# Designing a minibinder for a PTS EIIB type-2 domain-containing protein

The target is a PTS EIIB type-2 domain-containing protein from Lactobacillales.

Target sequence: MKLAAVCSTGLGSSFMVDMNIQEILKDLGVDDQVESTHMDMGSANQQSADQFFVGKDLADAAKDRFGNHVTVLDSIIDKNELKTKVTQYLKSQQII

Starting design, a 73-residue minibinder: GEEIELTEEQFEDMELMMRYLAVRYFASEGREYREDPEDEREFMRWFRRNFPREYRRNRRELRAYFRQKRARR

The two are predicted to dock like this:
Amino acid sequence: MKLAAVCSTGLGSSFMVDMNIQEILKDLGVDDQVESTHMDMGSANQQSADQFFVGKDLADAAKDRFGNHVTVLDSIIDKNELKTKVTQYLKSQQII
Amino acid sequence: GEEIELTEEQFEDMELMMRYLAVRYFASEGREYREDPEDEREFMRWFRRNFPREYRRNRRELRAYFRQKRARR
Repeated sequence: MKLAAVCSTGLGSSFMVDMNIQEILKDLGVDDQVESTHMDMGSANQQSADQFFVGKDLADAAKDRFGNHVTVLDSIIDKNELKTKVTQYLKSQQII
Repeated sequence: GEEIELTEEQFEDMELMMRYLAVRYFASEGREYREDPEDEREFMRWFRRNFPREYRRNRRELRAYFRQKRARR
């Protein structure tokens, strides 16, 4: 299973979000089953990951491209929100 | 080309990432990130050392970011 953070550049908020996802996966003990990456919107396609994490500014564009495989973050700097939403997704996929 | 132009949204997004990561780096050193040019240079040296692939992959974006940052004032 692969998670991806997406933003509008190759080196922006998605890099920061991906670092936090990796820490969350380690804390949850699933970093050997779930990997994460980051990318810009232009590089991303439906085969790039199983779930895409984006901020509100890209929510509409991401939903148009990836359909239901999008988790929107209200605040990309809020680690508690991110942990909650990553955990919810992994439970929905029966990883945890 | 060599030179690209970040949109306002792209610039703000990179600035958020840069600030977030710089604050985290300086805190790991027991220091505050002052956001002055000297601290920015130290942060970029650390970033280049620790994330060399991300640095190389995004040299054009980084160059544009700092060029546009100077021009905004």

All structures and binding effects here are model predictions, so experiments might show something different.

## 1. L16W

For L16W, predicted binding to the target is much lower. The binder's L16, in helix 1, rests against I76 and I77 in a target loop. With tryptophan there, the model finds no reliable way to place the binder. The indole is hydrophobic but probably too bulky for this spot. The starting design remains the running best.

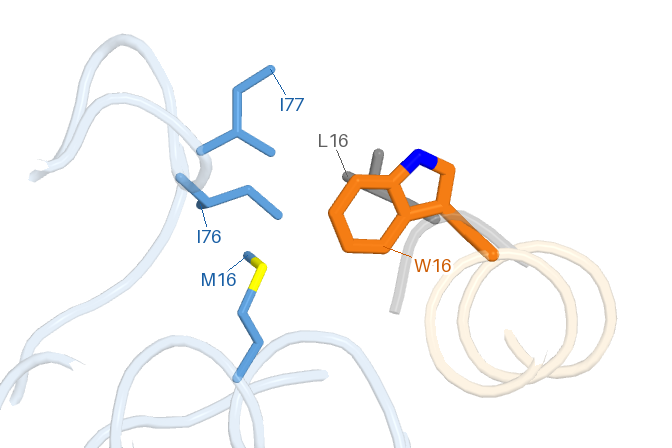
L16W beside target M16, I76 and I77, with the old side chain gray, the new one orange and target residues blue. Throughout, dashed lines are the polar contacts of just the one model drawn; the text goes by what most predictions agree on, which may be fewer bonds.

## 2. M17H+Y20Q

I'd call M17H+Y20Q a heavy loser for predicted binding. In helix 1, the binder's M17 covers target L11, G12 and F15, while its Y20 lies against target M16 and I77 and hydrogen-bonds to target N20. The variant has no dependable bound structure. Both replacements are more polar and may suit this greasy surface poorly, but their effects cannot be separated. Neither is kept.

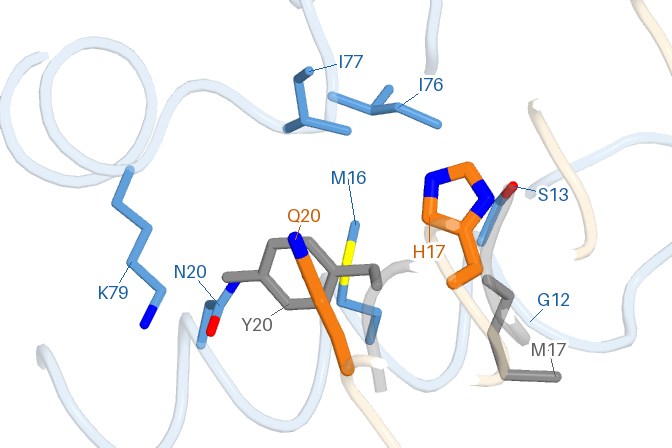
M17H+Y20Q, with target residues including G12, M16, N20 and I77.

## 3. L16F

The computed outcome of L16F is a destabilized complex. Phenylalanine keeps leucine's contacts with target I76 and I77 and also reaches target M16, so the contacts alone do not explain the loss. Since tryptophan fares worse still, a reasonable inference is that this position tolerates bulky rings poorly. Leucine stays.

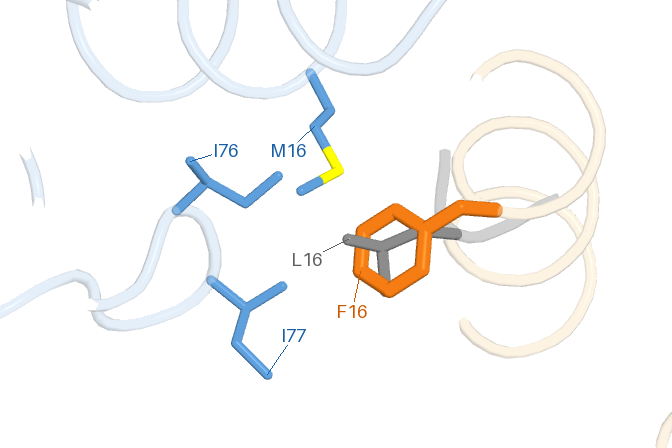
L16F next to target M16, I76 and I77.

## 4. E54L+N58K

Here's my read on E54L+N58K: probably a large loss in predicted affinity. Both positions lie in the binder's helix 3. E54 touches target F15 and hydrogen-bonds to target H38; N58 sits against target G10 and L11 and hydrogen-bonds to the L11 backbone.

The variant cannot be placed with confidence. Leucine's side chain forms no hydrogen bonds, and lysine brings extra length and a charge, so either could be responsible. The pair is dropped.

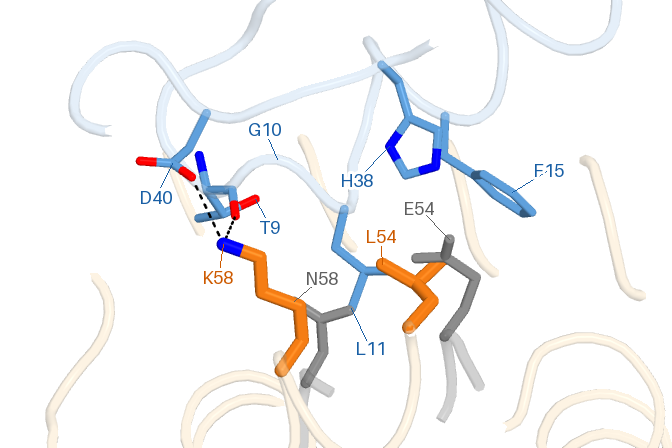
E54L+N58K, with target residues including G10, L11, F15 and H38.

## 5. N58W

Predicted binding strength for the N58W variant seems far lower than for the running best. Changing this binder position alone is enough to leave the binding arrangement uncertain. A large indole may crowd the target's G10 and L11, and is unlikely to reproduce the small amide's backbone hydrogen bond. Asparagine is retained.

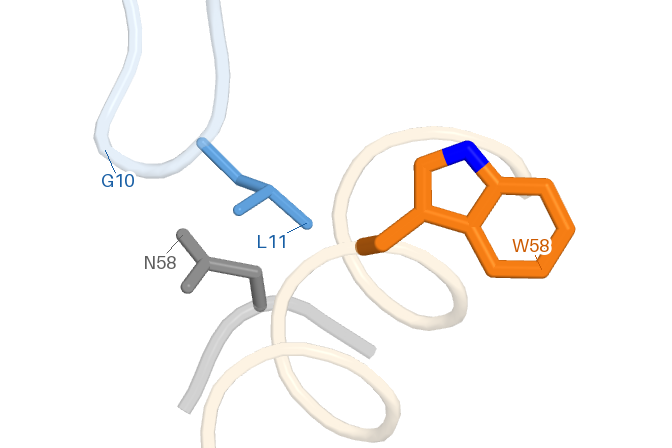
N58W laid onto the earlier design's pose, near target G10 and L11.

## 6. D13Q+R24H

Against the running best, D13Q+R24H is predicted to make a much poorer binder. In helix 1, the binder's D13 touches target C7 and S13 and hydrogen-bonds to both the side chain and backbone of S13. Farther along, the binder's R24 forms a salt bridge with target E23.

No convincing complex emerges. Glutamine removes one charge, and the shorter, mostly neutral histidine largely removes the other, so both polar anchors may suffer. Neither mutation is carried forward.

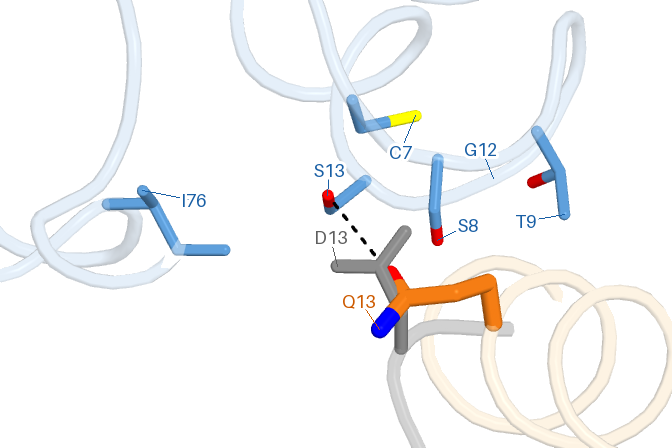
D13Q among target residues including C7, T9, G12 and S13.

## 7. E54R

For E54R, modelled binding is lower. Like glutamate, arginine at this binder position touches target F15 and hydrogen-bonds to target H38. Elsewhere, the binder's N58 loses contact with target G10. The longer, oppositely charged side chain may nudge helix 3, although so small a change in contacts leaves the cause unclear. The mutation is set aside.

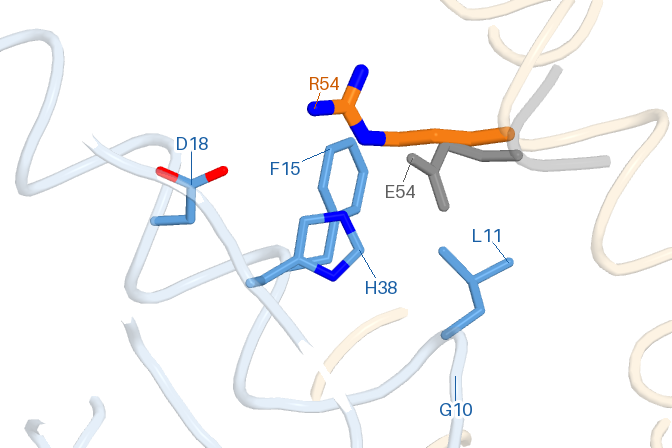
E54R, with target residues including G10, F15 and H38.

## 8. Q10M

I'd call Q10M neutral for predicted binding. The binder's Q10, in helix 1, touches target S8 and T9 and hydrogen-bonds to the S8 backbone. Methionine keeps only the T9 contact. Meanwhile, the binder's E9 comes near the like-charged target D57, and its N58 leaves target G10.

These changes have little net effect, suggesting that the hydrogen bond to S8 is dispensable. The running best is unchanged.

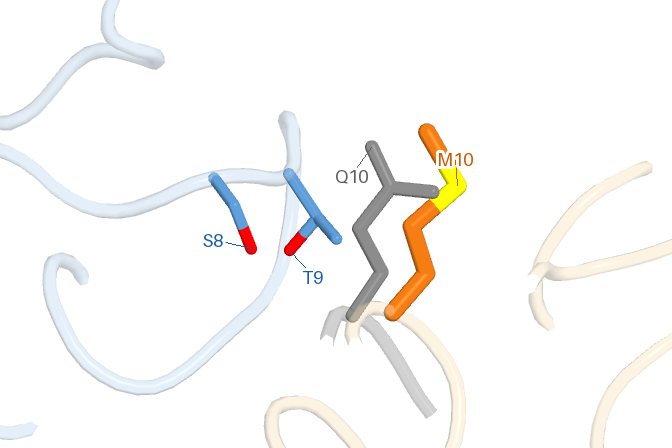
Q10M beside target S8 and T9.

## 9. F51Y+E54Y

The computed outcome of F51Y+E54Y is a more stable complex. The binder's F51, in the loop before helix 3, touches target F15; as tyrosine it also reaches target M19. Y54 gives up glutamate's hydrogen bond to target H38, but lies against target L11 and F15 and hydrogen-bonds to the L11 backbone.

Helix 1 adjusts too. The binder's E9 gains a hydrogen bond to target S8 and a contact with T9, and its Q10 trades the S8 hydrogen bond for contact with target L11. The binder's D13 and M14 lose contact with target C7 and T9, respectively.

Tyrosine plausibly suits this region because its ring covers hydrophobic surface while its hydroxyl can reach a polar partner. The gain belongs to the pair, and both mutations enter the new running best.

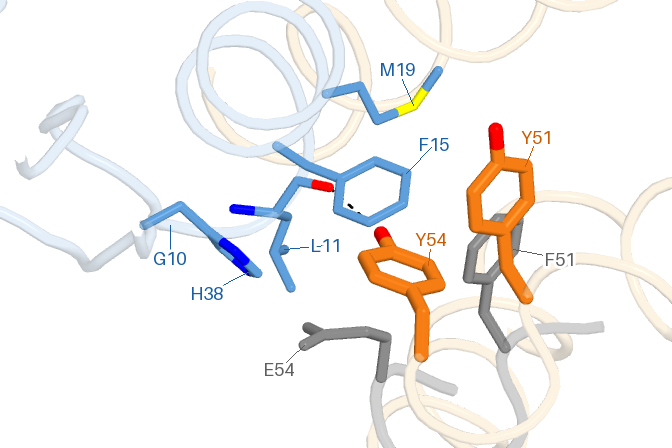
F51Y+E54Y, with target residues including L11, F15, M19 and H38.

## 10. Y20F

Here's my read on Y20F: probably a loss in predicted affinity. Removing the hydroxyl from the binder's Y20 eliminates its hydrogen bond to target N20. The ring still touches target M16 but no longer I77. The hydroxyl likely both supplies a bond and helps seat the ring, so tyrosine stays.

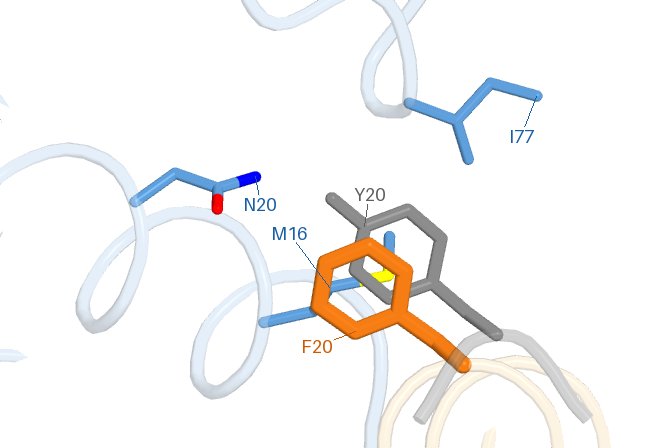
Y20F near target M16, N20 and I77.

## 11. Y54F

Predicted binding strength for the Y54F variant seems far lower than for the running best. Phenylalanine touches target F15 and H38, but loses both the packing against target L11 and the hydrogen bond to its backbone. The binder's D13 also loses its packing against target T9.

Only a hydroxyl has been removed, which suggests that it matters greatly here, probably by fastening the ring to the target loop. Y54 is retained.

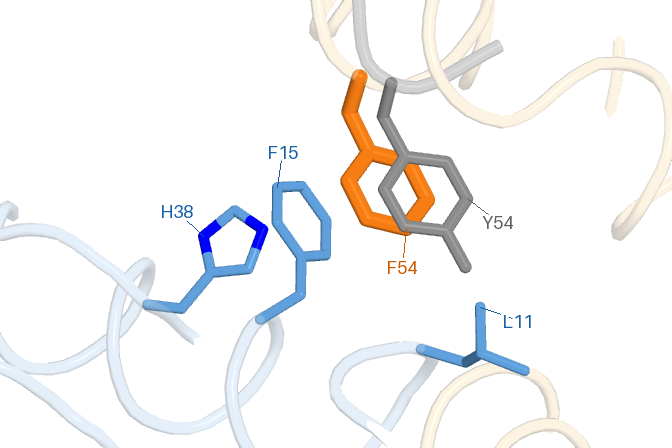
Y54F beside target L11, F15 and H38.

## 12. D13Y

Against the running best, D13Y is predicted to make a far weaker binder. The binder's D13 now nestles against target T9, G12 and S13, hydrogen-bonding to the T9 and S13 side chains and the G12 and S13 backbone. With tyrosine, the model cannot settle on a complex. A compact carboxylate can accept several hydrogen bonds at once, which a bulky phenol probably cannot match. Aspartate stays.

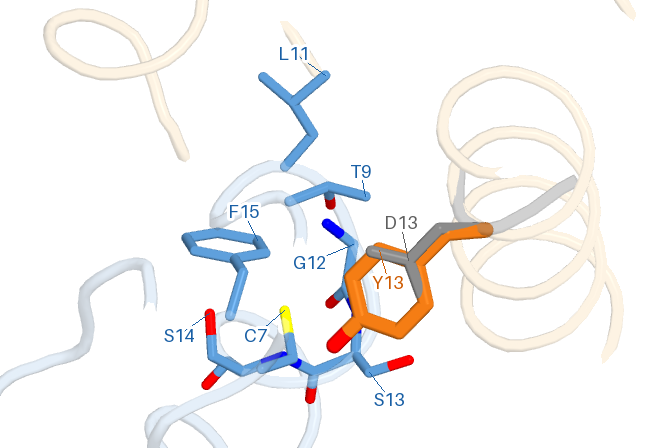
D13Y laid onto the earlier design's pose, with target residues including T9, G12 and S13.

## 13. M17Q+F47L

For M17Q+F47L, predicted binding is much lower. In the running best, the binder's M17 covers target G12, F15 and M16, and its F47, in helix 2, also meets F15. The variant has no trustworthy bound arrangement.

Glutamine adds polarity and leucine removes an aromatic ring, so both may weaken the hydrophobic enclosure of F15. This fits the earlier result with histidine at 17, though neither design isolates that position. Both mutations are discarded.

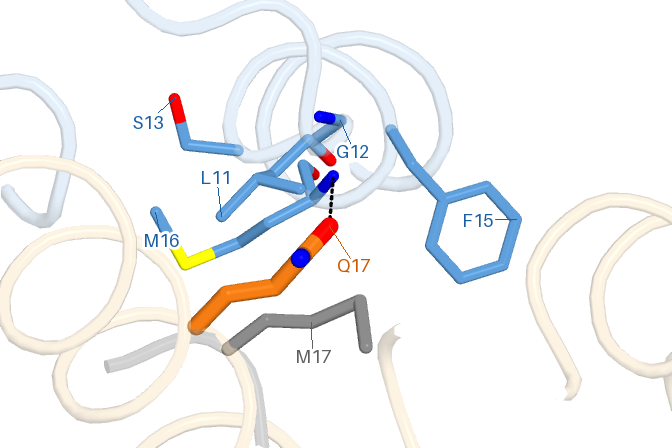
M17Q, with target residues including G12, F15 and M16.

## 14. Q10Y+Y20T

I'd call Q10Y+Y20T a major loser for predicted binding. The binder's Y10 keeps glutamine's contacts with target T9 and L11. Its T20 still touches target M16 and I77 but makes no hydrogen bond to target N20. The binder's R24 loses its salt bridge with target E23 and lies against K79 instead, while its L16 gains contact with target I77.

Threonine's hydroxyl is probably too close to the backbone to stand in for tyrosine's. That agrees with Y20F, although Q10Y may share the blame. The pair is dropped.

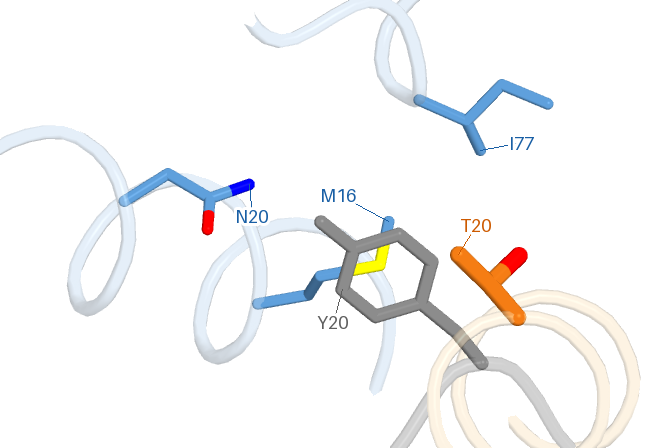
Y20T next to target M16, N20 and I77.

## 15. Q10S+N58M

The computed outcome of Q10S+N58M is a strongly destabilized complex, with no reliable placement of the binder. Before the change, the binder's Q10 rests on target T9 and L11, and its N58 only grazes L11. Serine may be too short to cover that surface, and methionine may fit poorly, as other larger residues at 58 seem to. These modest contacts do not readily explain so large a loss. Neither mutation is kept.

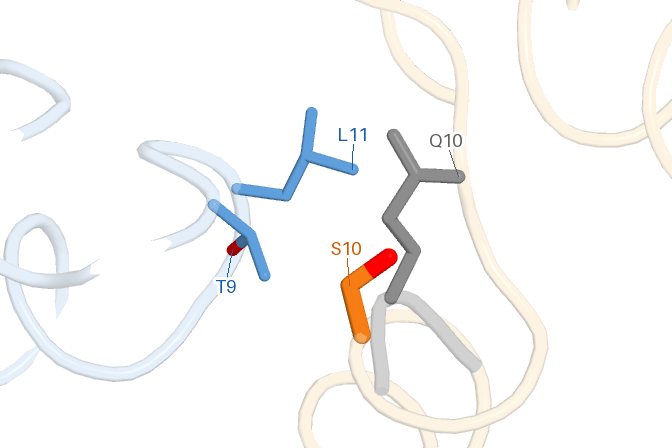
Q10S laid onto the earlier design's pose, beside target T9 and L11.

## 16. D13H

Here's my read on D13H: probably a large loss in predicted affinity. Histidine at this binder position yields no credible complex. It can form hydrogen bonds, but its ring is bulkier than aspartate and lacks the negative charge. Taken with the tyrosine and glutamine variants, this suggests that the site formed by target T9, G12 and S13 needs a short carboxylate. D13 remains.

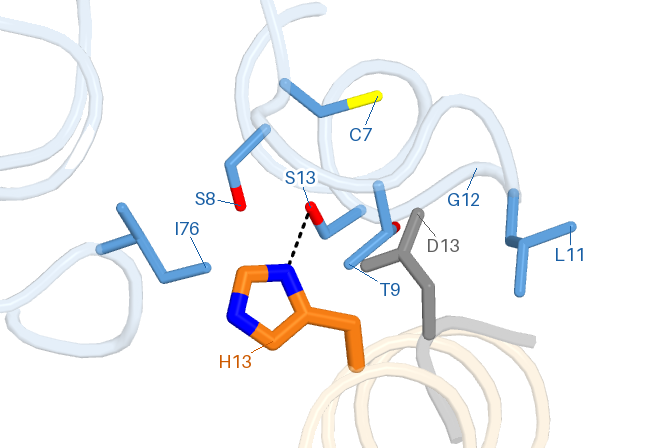
D13H among target residues including T9, G12 and S13.

## 17. R24Y

Predicted binding strength for the R24Y variant seems lower than for the running best. The binder's R24 hydrogen-bonds to target N20 and pairs with target E23, though it also sits near the positively charged target K79. Tyrosine loses both favorable interactions and only brushes K79. Relief from repulsion apparently does not repay that loss, so arginine stays.

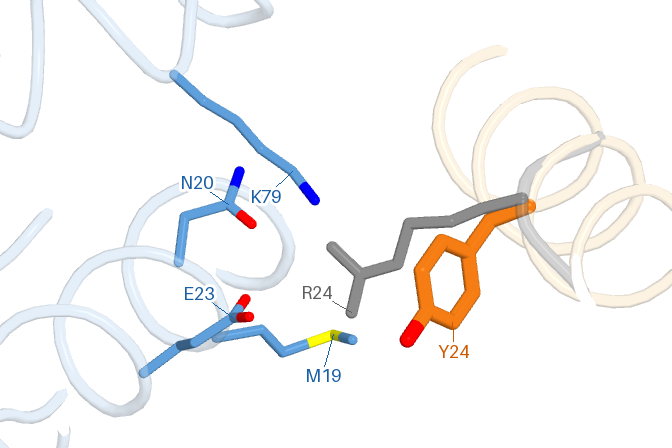
R24Y near target M19, N20, E23 and K79.

## 18. L21V

Against the running best, L21V is predicted to make a better binder. Valine at this helix 1 position keeps leucine's contact with target M19, and the binder's neighboring Y20 now reaches M19 as well. The smaller hydrophobic side chain may let the helix settle more snugly on the target. L21V joins the running best.

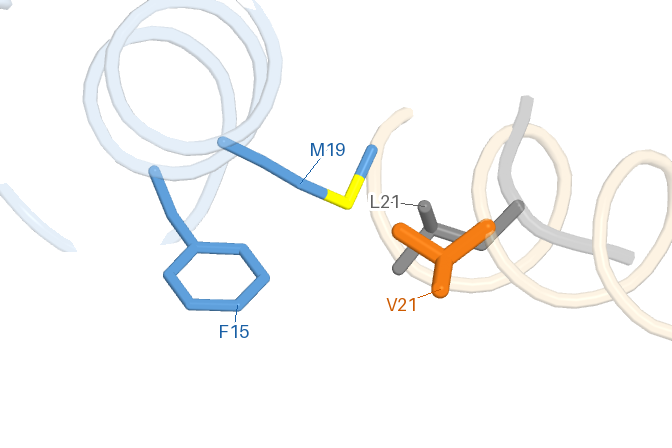
L21V beside target F15 and M19.

## What this target wants from a binder

The best design overall carries L21V+F51Y+E54Y. Its modelled interface is confident, and its predicted binding is far better than that of the starting design.

Final design: GEEIELTEEQFEDMELMMRYVAVRYFASEGREYREDPEDEREFMRWFRRNYPRYYRRNRRELRAYFRQKRARR

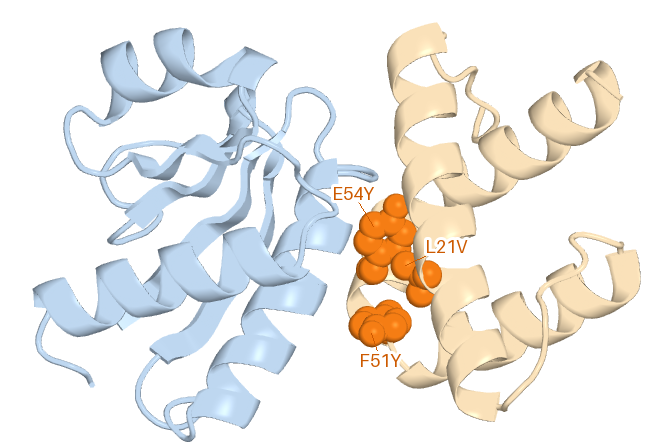
The whole final complex, with the target pale blue, the binder pale orange and side chains that differ from the start as orange spheres.

The predictions favor hydrophobic cover for the target's L11, F15, M16 and M19. The binder's M17, F47, Y51 and Y54 gather around F15, though the roles of the first three are not tested singly. Moderate size is favored along helix 1, with leucine over aromatic rings at binder position 16 and valine over leucine at 21.

They also favor precisely placed polar groups. The binder needs a short carboxylate at 13 for target T9, G12 and S13, and tyrosines at 20 and 54, whose hydroxyls reach target N20 and the L11 backbone. Arginine at 24 supplies a long, positive partner for target E23. Binder position 10 tolerates methionine, at least in the starting design.

The changes to avoid, according to the predictions, are rings at binder positions 13 and 16, removal of the hydroxyl at 20 or 54, and loss of the charge at 24. Larger residues at 58 and polar ones at 17 also look unfavorable, though that evidence comes mostly from paired mutations.